# Side-chain swaps in a minibinder against diatom B5 reductase 1

The target is B5 reductase 1 from the diatom group Bacillariophycidae, and the sequence used here may be just one domain of the protein. The site is made mostly of loops, with a few strand residues, and it mixes lysines and arginines with small nonpolar patches.

Target sequence: MTQTKLIKKTTLVSAAATRLPVHTLTFAIPRFDPSVHRGKSHSEVAIDKGDVVKMVIPGYKPKSYSMSALREQEFDVTFKVYPNGRASGFLDSMKVGDELESFGKSSGRHHNPGSFVGIVSYGVGITEGLPVTKAELEKGDAEKVVLLWASRTMGDTFWHEEIKALQNEYPGRFEMVHILSREEHQGCFHGHITPKLLDQAFQPADRGQARFLSVGTKDMMRITNRMLEEIGYPMPEHALLPKSRSSHHQRHGKHHSRTSCKDRKHHKGRECDKKHRR

The binder is an acidic, 65-residue miniprotein built from strands and loops.

Starting sequence: MLIREFEIDNYSFKIFEIDGDLVVLAYNLEDDEDDVDDDDLAQVDYDFDEDGNLRIRTADGEYVV

Structure prediction before any mutation:
């Protein structure tokens, strides 16, 4: 686990009546020095080896954040501050120079490329949605990348200059679409994400080559995947970042982890397989 | 300031009053998270119906409370 130091705090959305603030915290990653840490693996400072950072919140549990940016010796976490949120409240209370125990983790997802990529971000889900959009444009597999961002009002959105820069860098390949539920705004959809809106916004030349990511709460992602299936994109085949099979075992506990054919139940609790003894 | 907290169907809702306006947070209880707090909730949209009742919109639909 690595002590990372807060070096910068940037407010993207200020607190207002019905608007919770959004901040970016930039942390310095300590440099691994093999001449000083002889015999230690690079994994002990492995922030750069994952697409998720775990931050050890004092008095709580480690919380996962997508890194909205990762650079050679720094990373950014962008988050909304919730009332009574222990993790977001603690991060909001940090001052430049404060340290926080952090470590990198893989989400267990792999890239499933296609010629059309649609990304649906709900609110601060954009903190993962925009980095993935950038990555897809840089990879070059996708001929078209469409980013949908669902928010209440335009004032709840951020990263306007960053999005404008992507539009200028990738003309004809990148499309930005705002959906605003509480505001009619020129050039934006008004309302909520629906199957009809998704079908209108996503116009792949080859539907079989379309790939999608949704980012929000688990509830929002679940419903969005159902909407995509409803308009003809079965999941997980059309997922942009599906989880690998080796990480499919998301059930805790030790009950009936497998059902072979029919209803034969197996309890886990068999010995560790021999191949895991090393 | 938290002013209401309740469950309807598979949702838990928290309502905060901040500067005379509301922030409504929702959690889907089917998600089975340990030690849930406000960091795990979604801020959801709301309005008021003709009778002044709070109407909350989730991914699944609307709830009048």
């Amino acid at each position: 686990m690595t002590q990372t130091k807060l070096i910068k705090k940037t407010t993207l959305v200020s607190a207002a009546a019905t608007r919770l603030p959004v901040h970016t915290l930039t942390f310095a990653i300590p440099r691994f020095d093999p001449s000083v840490h002889r015999g230690k693996s690079h994994s002990e400072v492995a922030i750069d080896k994952g697409d998720v950072v775990k931050m050890v919140i004092p008095g709580y549990k480690p919380k996962s954040y997508s890194m909205s940016a990762l650079r050679e010796q720094e990373f950014d976490v962008t988050f909304k501050v919730y009332p009574n949120g222990r993790a977001s409240g603690f991060l909001d209370s940090m001052k430049v120079g404060d340290e926080l125990e952090s470590f990198g983790k893989s989400s267990g997802r792999h890239h499933n490329p296609g010629s059309f990529v649609g990304i649906v971000s709900y609110g601060v889900g954009i903190t993962e949605g925009l980095p993935v959009t950038k990555a897809e444009l840089e990879k070059g597999d996708a001929e078209k990348v469409v980013l949908l961002w669902a928010s209440r009002t335009m004032g709840d959105t951020f990263w306007h200059e960053e999005i404008k820069a992507l539009q200028n860098e990738y003309p004809g390949r990148f499309e930005m679409v705002h959906i605003l539920s509480r505001e009619e705004h020129q050039g934006c959809f008004h309302g909520h994400i629906t199957p009809k809106l998704l079908d209108q916004a996503f116009q792949p030349a080859d539907r079989g080559q379309a790939r999608f990511l949704s980012v929000g709460t688990k509830d929002m992602m679940r419903i969005t995947n159902r909407m995509l299936e409803e308009i003809g994109y079965p999941m997980p085949e059309h997922a942009l970042l599906p989880k690998s099979r080796s990480s499919h075992h998301q059930r805790h506990g030790k009950h009936h982890s497998r059902t072979s054919c029919k209803d034969r139940k197996h309890h886990k609790g068999r010995e560790c397989d021999k191949k895991h003894r090393r | 300031m938290l002013i209401r907290e309740f469950e309807i169907d598979n949702y838990s809702f928290k309502i905060f009053e901040i500067d005379g306006d509301l922030v409504v947070l929702a959690y889907n209880l089917e998600d089975d998270e340990d030690d849930v707090d406000d960091d795990d909730l979604a801020q959801v949209d709301y309005d008021f119906d003709e009778d002044g009742n709070l109407r909350i919109r989730t991914a699944d639909g609307e709830y009048v409370v």

Structures and outcomes alike come from computation, so read them as plausible predictions that no experiment has checked. Each variant is made from the incumbent, the best design up to that point, and compared with it.

## D21->W and D45->L

Swapping binder D21 for tryptophan and D45 for leucine ranks far lower than the start. D21, on the third strand, rests against target A17 and T18. D45 sits in a loop, where it hydrogen-bonds to target S181, forms a salt bridge with R182 and lies against R152 and H192.

The variant cannot be placed reliably, so its contacts are unknown. Leucine offers neither the charge nor the hydrogen bonding that this polar patch seems to suit, and tryptophan may be too bulky, but the two effects cannot be separated. The start remains the incumbent.

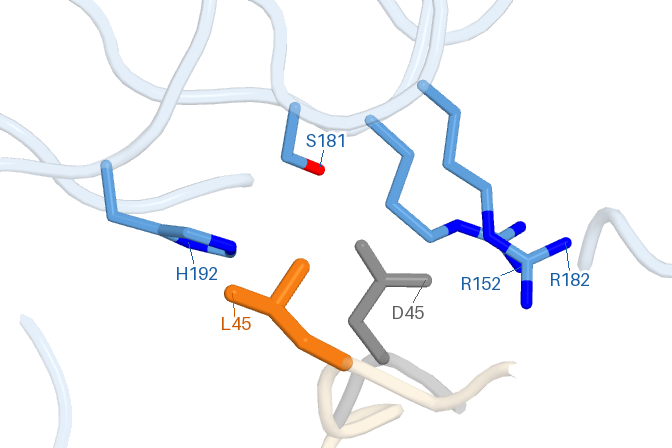
D45->L laid onto the earlier pose near target R152, S181, R182 and H192, with the old side chain gray, the new one orange and target residues blue. These views use one predicted model apiece and draw its polar contacts as dashes; the text follows the consensus of the predictions, so the two can differ.

## Q43->P and V65->I

Together, Q43->P in a binder loop and V65->I on the sixth strand are predicted to weaken binding greatly. Q43 hydrogen-bonds to target K80 and the backbone of target T18, whereas V65 has no lasting contact with the target.

No dependable pose emerges for the variant. Proline is the likelier culprit, since it removes the side-chain amide and restricts the loop's backbone, although neither swap is tested alone. Both are dropped.

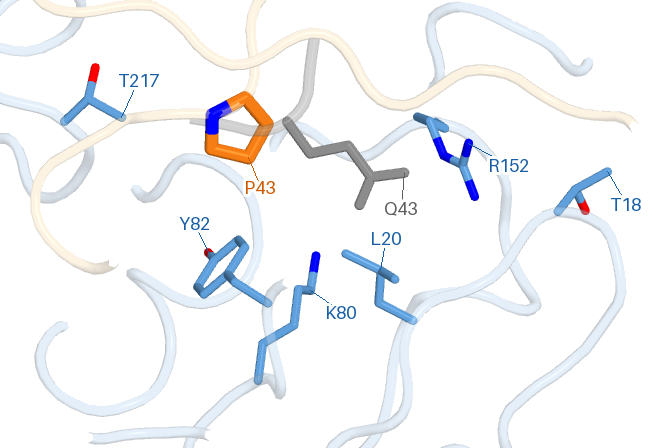
Q43->P with target T18, L20, K80, Y82, R152 and T217.

## E33->D and Q43->E

With the loop swaps E33->D and Q43->E, the design ranks about level with the incumbent. The shorter D33 keeps the salt bridge to target K218. E43 trades the glutamine's hydrogen bonds for salt bridges with target K80 and R152.

The binder also shifts, bringing its A59 against target D219, while its D35 and D45 stop packing against target Y60 and R182, respectively. Gains and losses may simply cancel, and the start stays in place.

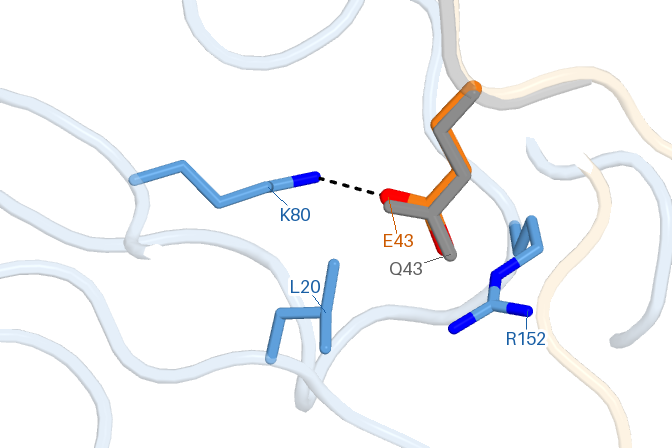
Q43->E near target L20, K80 and R152, with the old binder laid onto the new pose.

## F16->R

F16->R, on the binder's second strand, ranks lower. The phenylalanine lies against target P83, and an aromatic face is generally a good partner for a proline ring.

The arginine variant's placement is uncertain. A flexible, charged side chain probably replaces that flat surface poorly, and a positive charge may be unwelcome near so basic a site. The incumbent keeps F16.

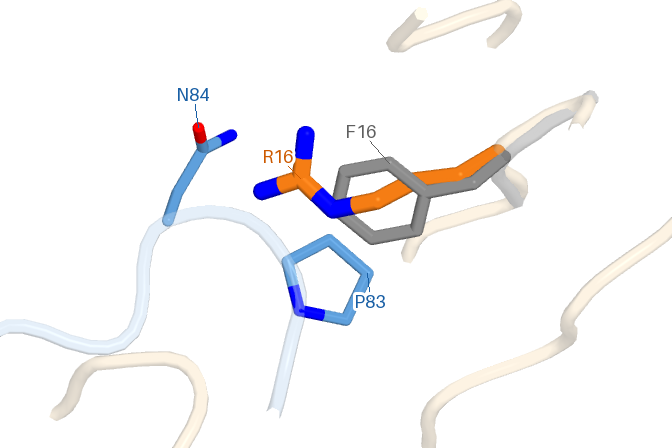
F16->R beside target P83 and N84, with the variant laid onto the earlier pose.

## F16->V and D39->S

Combining F16->V with D39->S sends the design far down the ranking. In the incumbent, loop residue D39 nestles against target G85, A87 and S88, hydrogen-bonding to the backbone of R86, A87 and S88 and to the S88 side chain. A run of backbone amides like this is a classic seat for a carboxylate.

Serine is shorter and neutral, and valine lacks the ring that meets target P83. Either loss could matter, and with no trustworthy pose there is little basis for dividing the blame. Neither swap is kept.

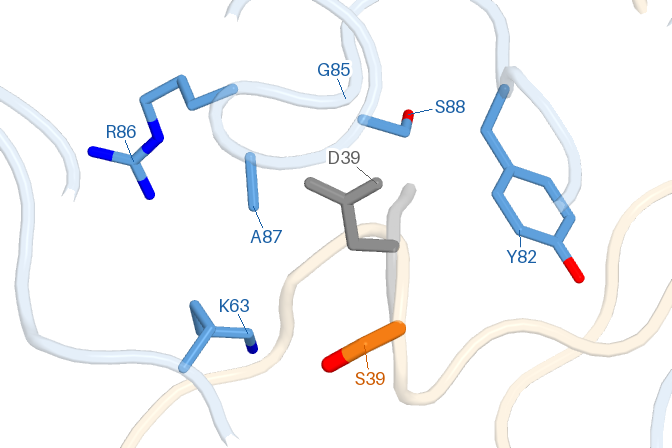
D39->S laid onto the earlier pose, with target K63, Y82 and G85 through S88.

## D35->I

The single loop swap D35->I is predicted to weaken binding. Binder D35 forms a salt bridge with target R86 and leans on target Y60, to which its backbone also hydrogen-bonds.

Isoleucine could in principle pack against a tyrosine, but it cannot pair with the arginine, and its branched shape may disturb the loop. This is inference, as the variant has no well-defined placement. D35 stays.

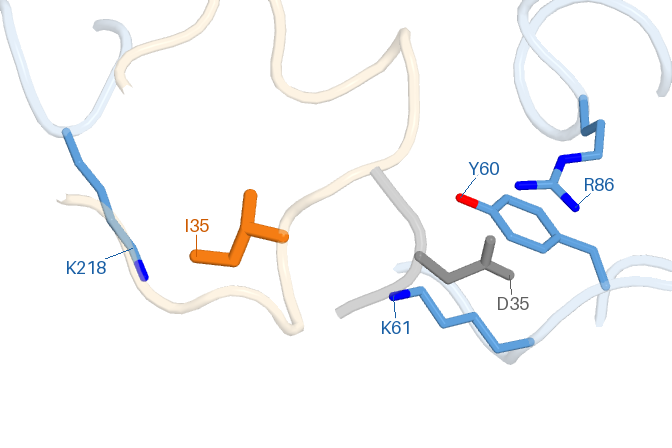
D35->I laid onto the earlier pose, among target Y60, K61, R86 and K218.

## F16->Y

F16->Y ranks higher than the incumbent. Tyrosine preserves the ring's contact with target P83 and adds a hydrogen bond to neighbouring N84. As the pose adjusts, the backbone of binder D35 gains a hydrogen bond to target R86, and binder D37 settles against target G85 while giving up its hydrogen bond to Y60.

The likely advantage is a polar contact added at no cost to the aromatic packing, though the loop changes may contribute. The Y16 variant becomes the incumbent.

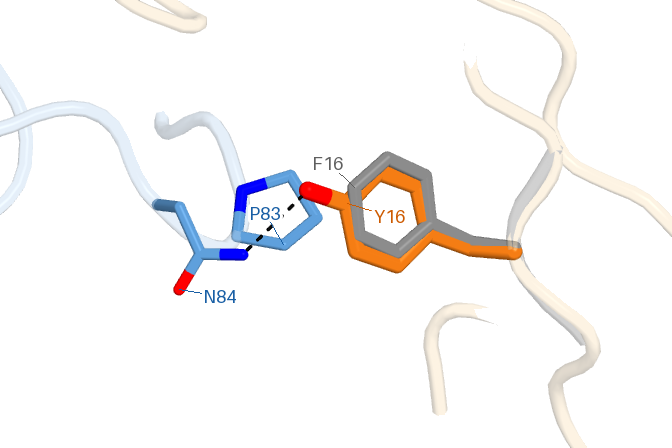
F16->Y beside target P83 and N84, with the old binder laid onto the new pose.

## L29->M

Predicted binding is essentially unchanged by L29->M. The pose moves, but neither leucine nor methionine at this binder loop position touches the target consistently. Exchanging similar nonpolar side chains presumably matters little without a partner, and the incumbent retains L29.

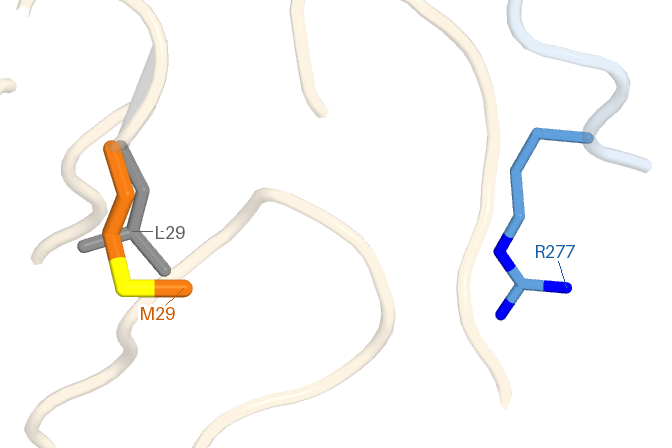
L29->M, shown with target R277.

## D60->E

Lengthening a binder loop residue with D60->E is predicted to strengthen binding. D60 sits close to target D219, an awkward pairing of negative charges. In the shifted pose, E60 is still near D219 but also packs against target I223.

The extra methylene may therefore help by reaching a nonpolar surface, even though the like charges remain neighbours. E60 joins Y16 in the incumbent.

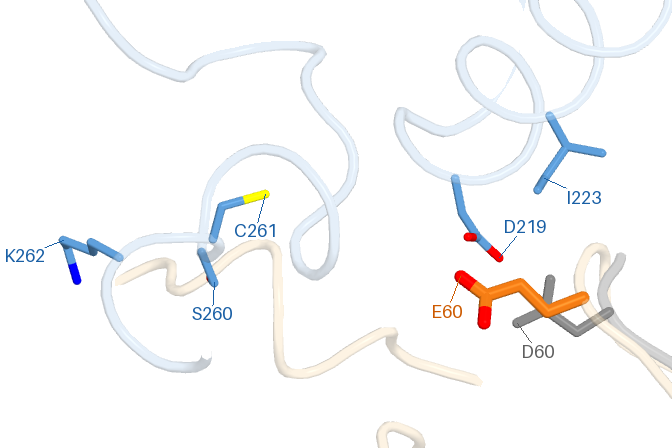
D60->E with target D219, I223, S260, C261 and K262.

## Y16->T

The Y16->T variant ranks far lower. Where tyrosine touches target P83 and hydrogen-bonds to N84, threonine makes no persistent contact. The binder shifts, and its D37 comes away from target G85.

A hydroxyl alone is evidently not enough. Together with the arginine and valine variants, this suggests that position 16 needs the reach and flat face of an aromatic ring. Y16 is retained.

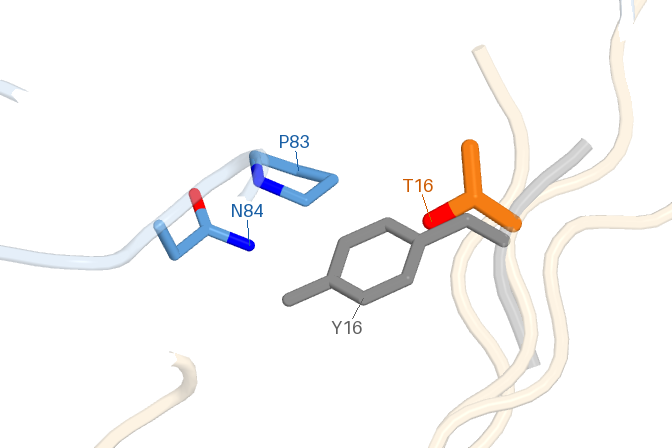
Y16->T beside target P83 and N84.

## D39->A

On its own, D39->A is predicted to weaken binding sharply. Alanine loses the whole network with target G85 through S88 and only grazes target T217. The pose changes, and backbone hydrogen bonds disappear from binder D34 to target K61 and from binder D35 to target Y60 and R86.

The carboxylate thus appears to anchor the surrounding binder loop as well as itself, which would also fit the earlier variant containing serine. The incumbent keeps D39.

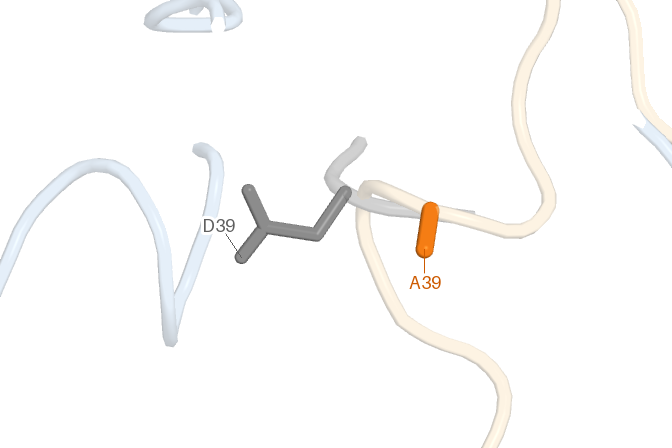
D39->A with the old binder laid onto the new pose and no target residue near enough to draw.

## A42->Q

A42->Q leaves the ranking about where it is. This binder loop alanine only brushes target T217 and M220. Glutamine makes fuller contact with T217, but binder A59 loses its packing against target D219. One change may offset the other, and the swap is not carried forward.

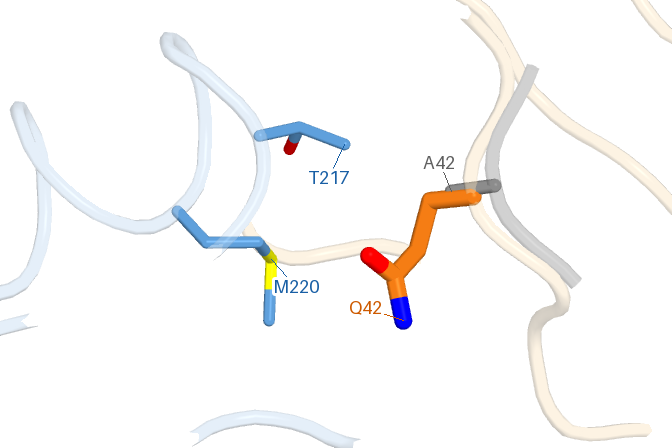
A42->Q near target T217 and M220.

## Y46->L

On the binder's fourth strand, Y46->L ranks far below the incumbent. Y46 lies against target R182 and hydrogen-bonds to it through the binder backbone.

Leucine could still offer that backbone bond, so the side chain is the probable cause: a ring may support the arginine, or the strand's own shape, better than leucine does. The variant gives no reliable pose to settle the question, and Y46 stays.

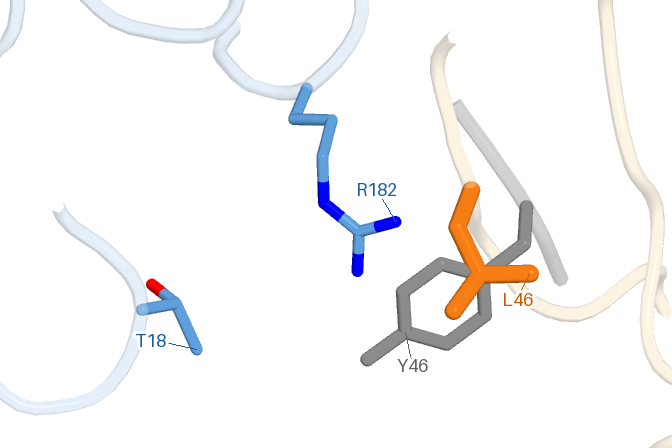
Y46->L with target T18 and R182.

## L41->Y and A59->P

The paired loop swaps L41->Y and A59->P rank higher. Binder position 41 only skims target Y82 with either side chain, and P59 rests on target D219, M220 and I223, just as A59 does. Elsewhere, binder Q43 gains packing against target R152.

These contacts do little to explain the improvement. Proline might stiffen its loop in a useful shape, but neither swap can be credited separately. Both are carried forward.

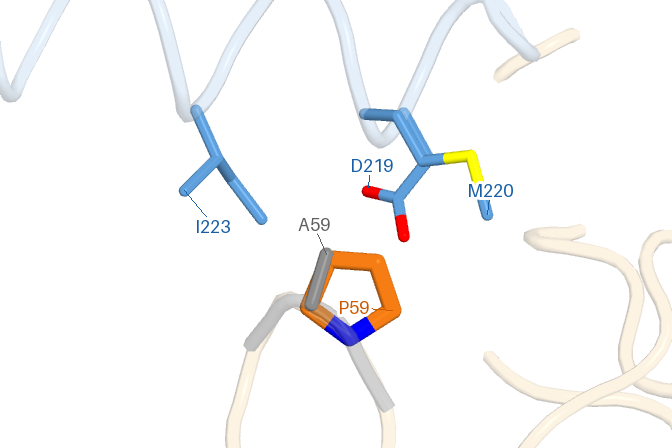
A59->P near target D219, M220 and I223, with the old binder laid onto the new pose.

## The design with F16->Y, L41->Y, A59->P and D60->E

The best design overall carries these four swaps. It ranks far higher than the start, and its interface is predicted with confidence.

Final sequence: MLIREFEIDNYSFKIYEIDGDLVVLAYNLEDDEDDVDDDDYAQVDYDFDEDGNLRIRTPEGEYVV

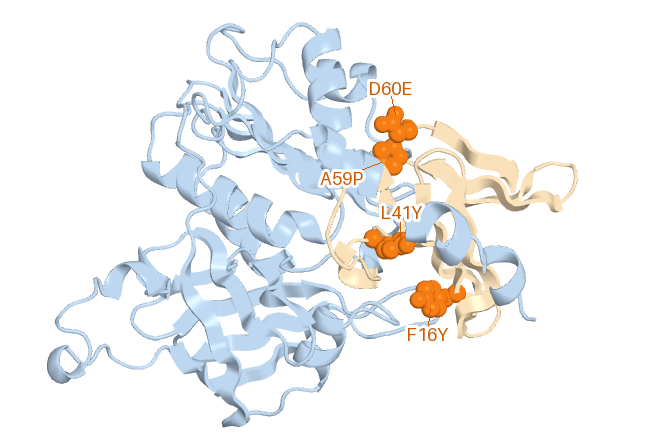
The whole final complex, with the target pale blue, the binder pale orange and side chains that differ from the start as orange spheres.

## What this target wants from a binder

The predictions favor an acidic binder loop fitted to the target's basic side chains and exposed backbone. Its clearest anchor is D39, seated against target G85 through S88. Binder D35 and D37 pair with target R86, while binder D31, E33 and D40 meet target R222, K218 and K63, respectively.

They also favor aromatic rings at binder positions 16 and 46, with tyrosine the best tried at each, facing target P83 and N84 in one case and R182 in the other. Polar residues seem to suit binder positions 43 and 45, near target K80 and S181, though that evidence comes from paired swaps.

Against the target helix bearing D219, M220 and I223, the preferred binder has P59 and E60. Proline is tested only alongside Y41, and the glutamate's contact with I223 does not persist in the final model, so the reasons here are less secure.

The swaps to avoid, on these predictions, are those that strip the carboxylate from binder position 35 or 39, or the ring from position 16 or 46.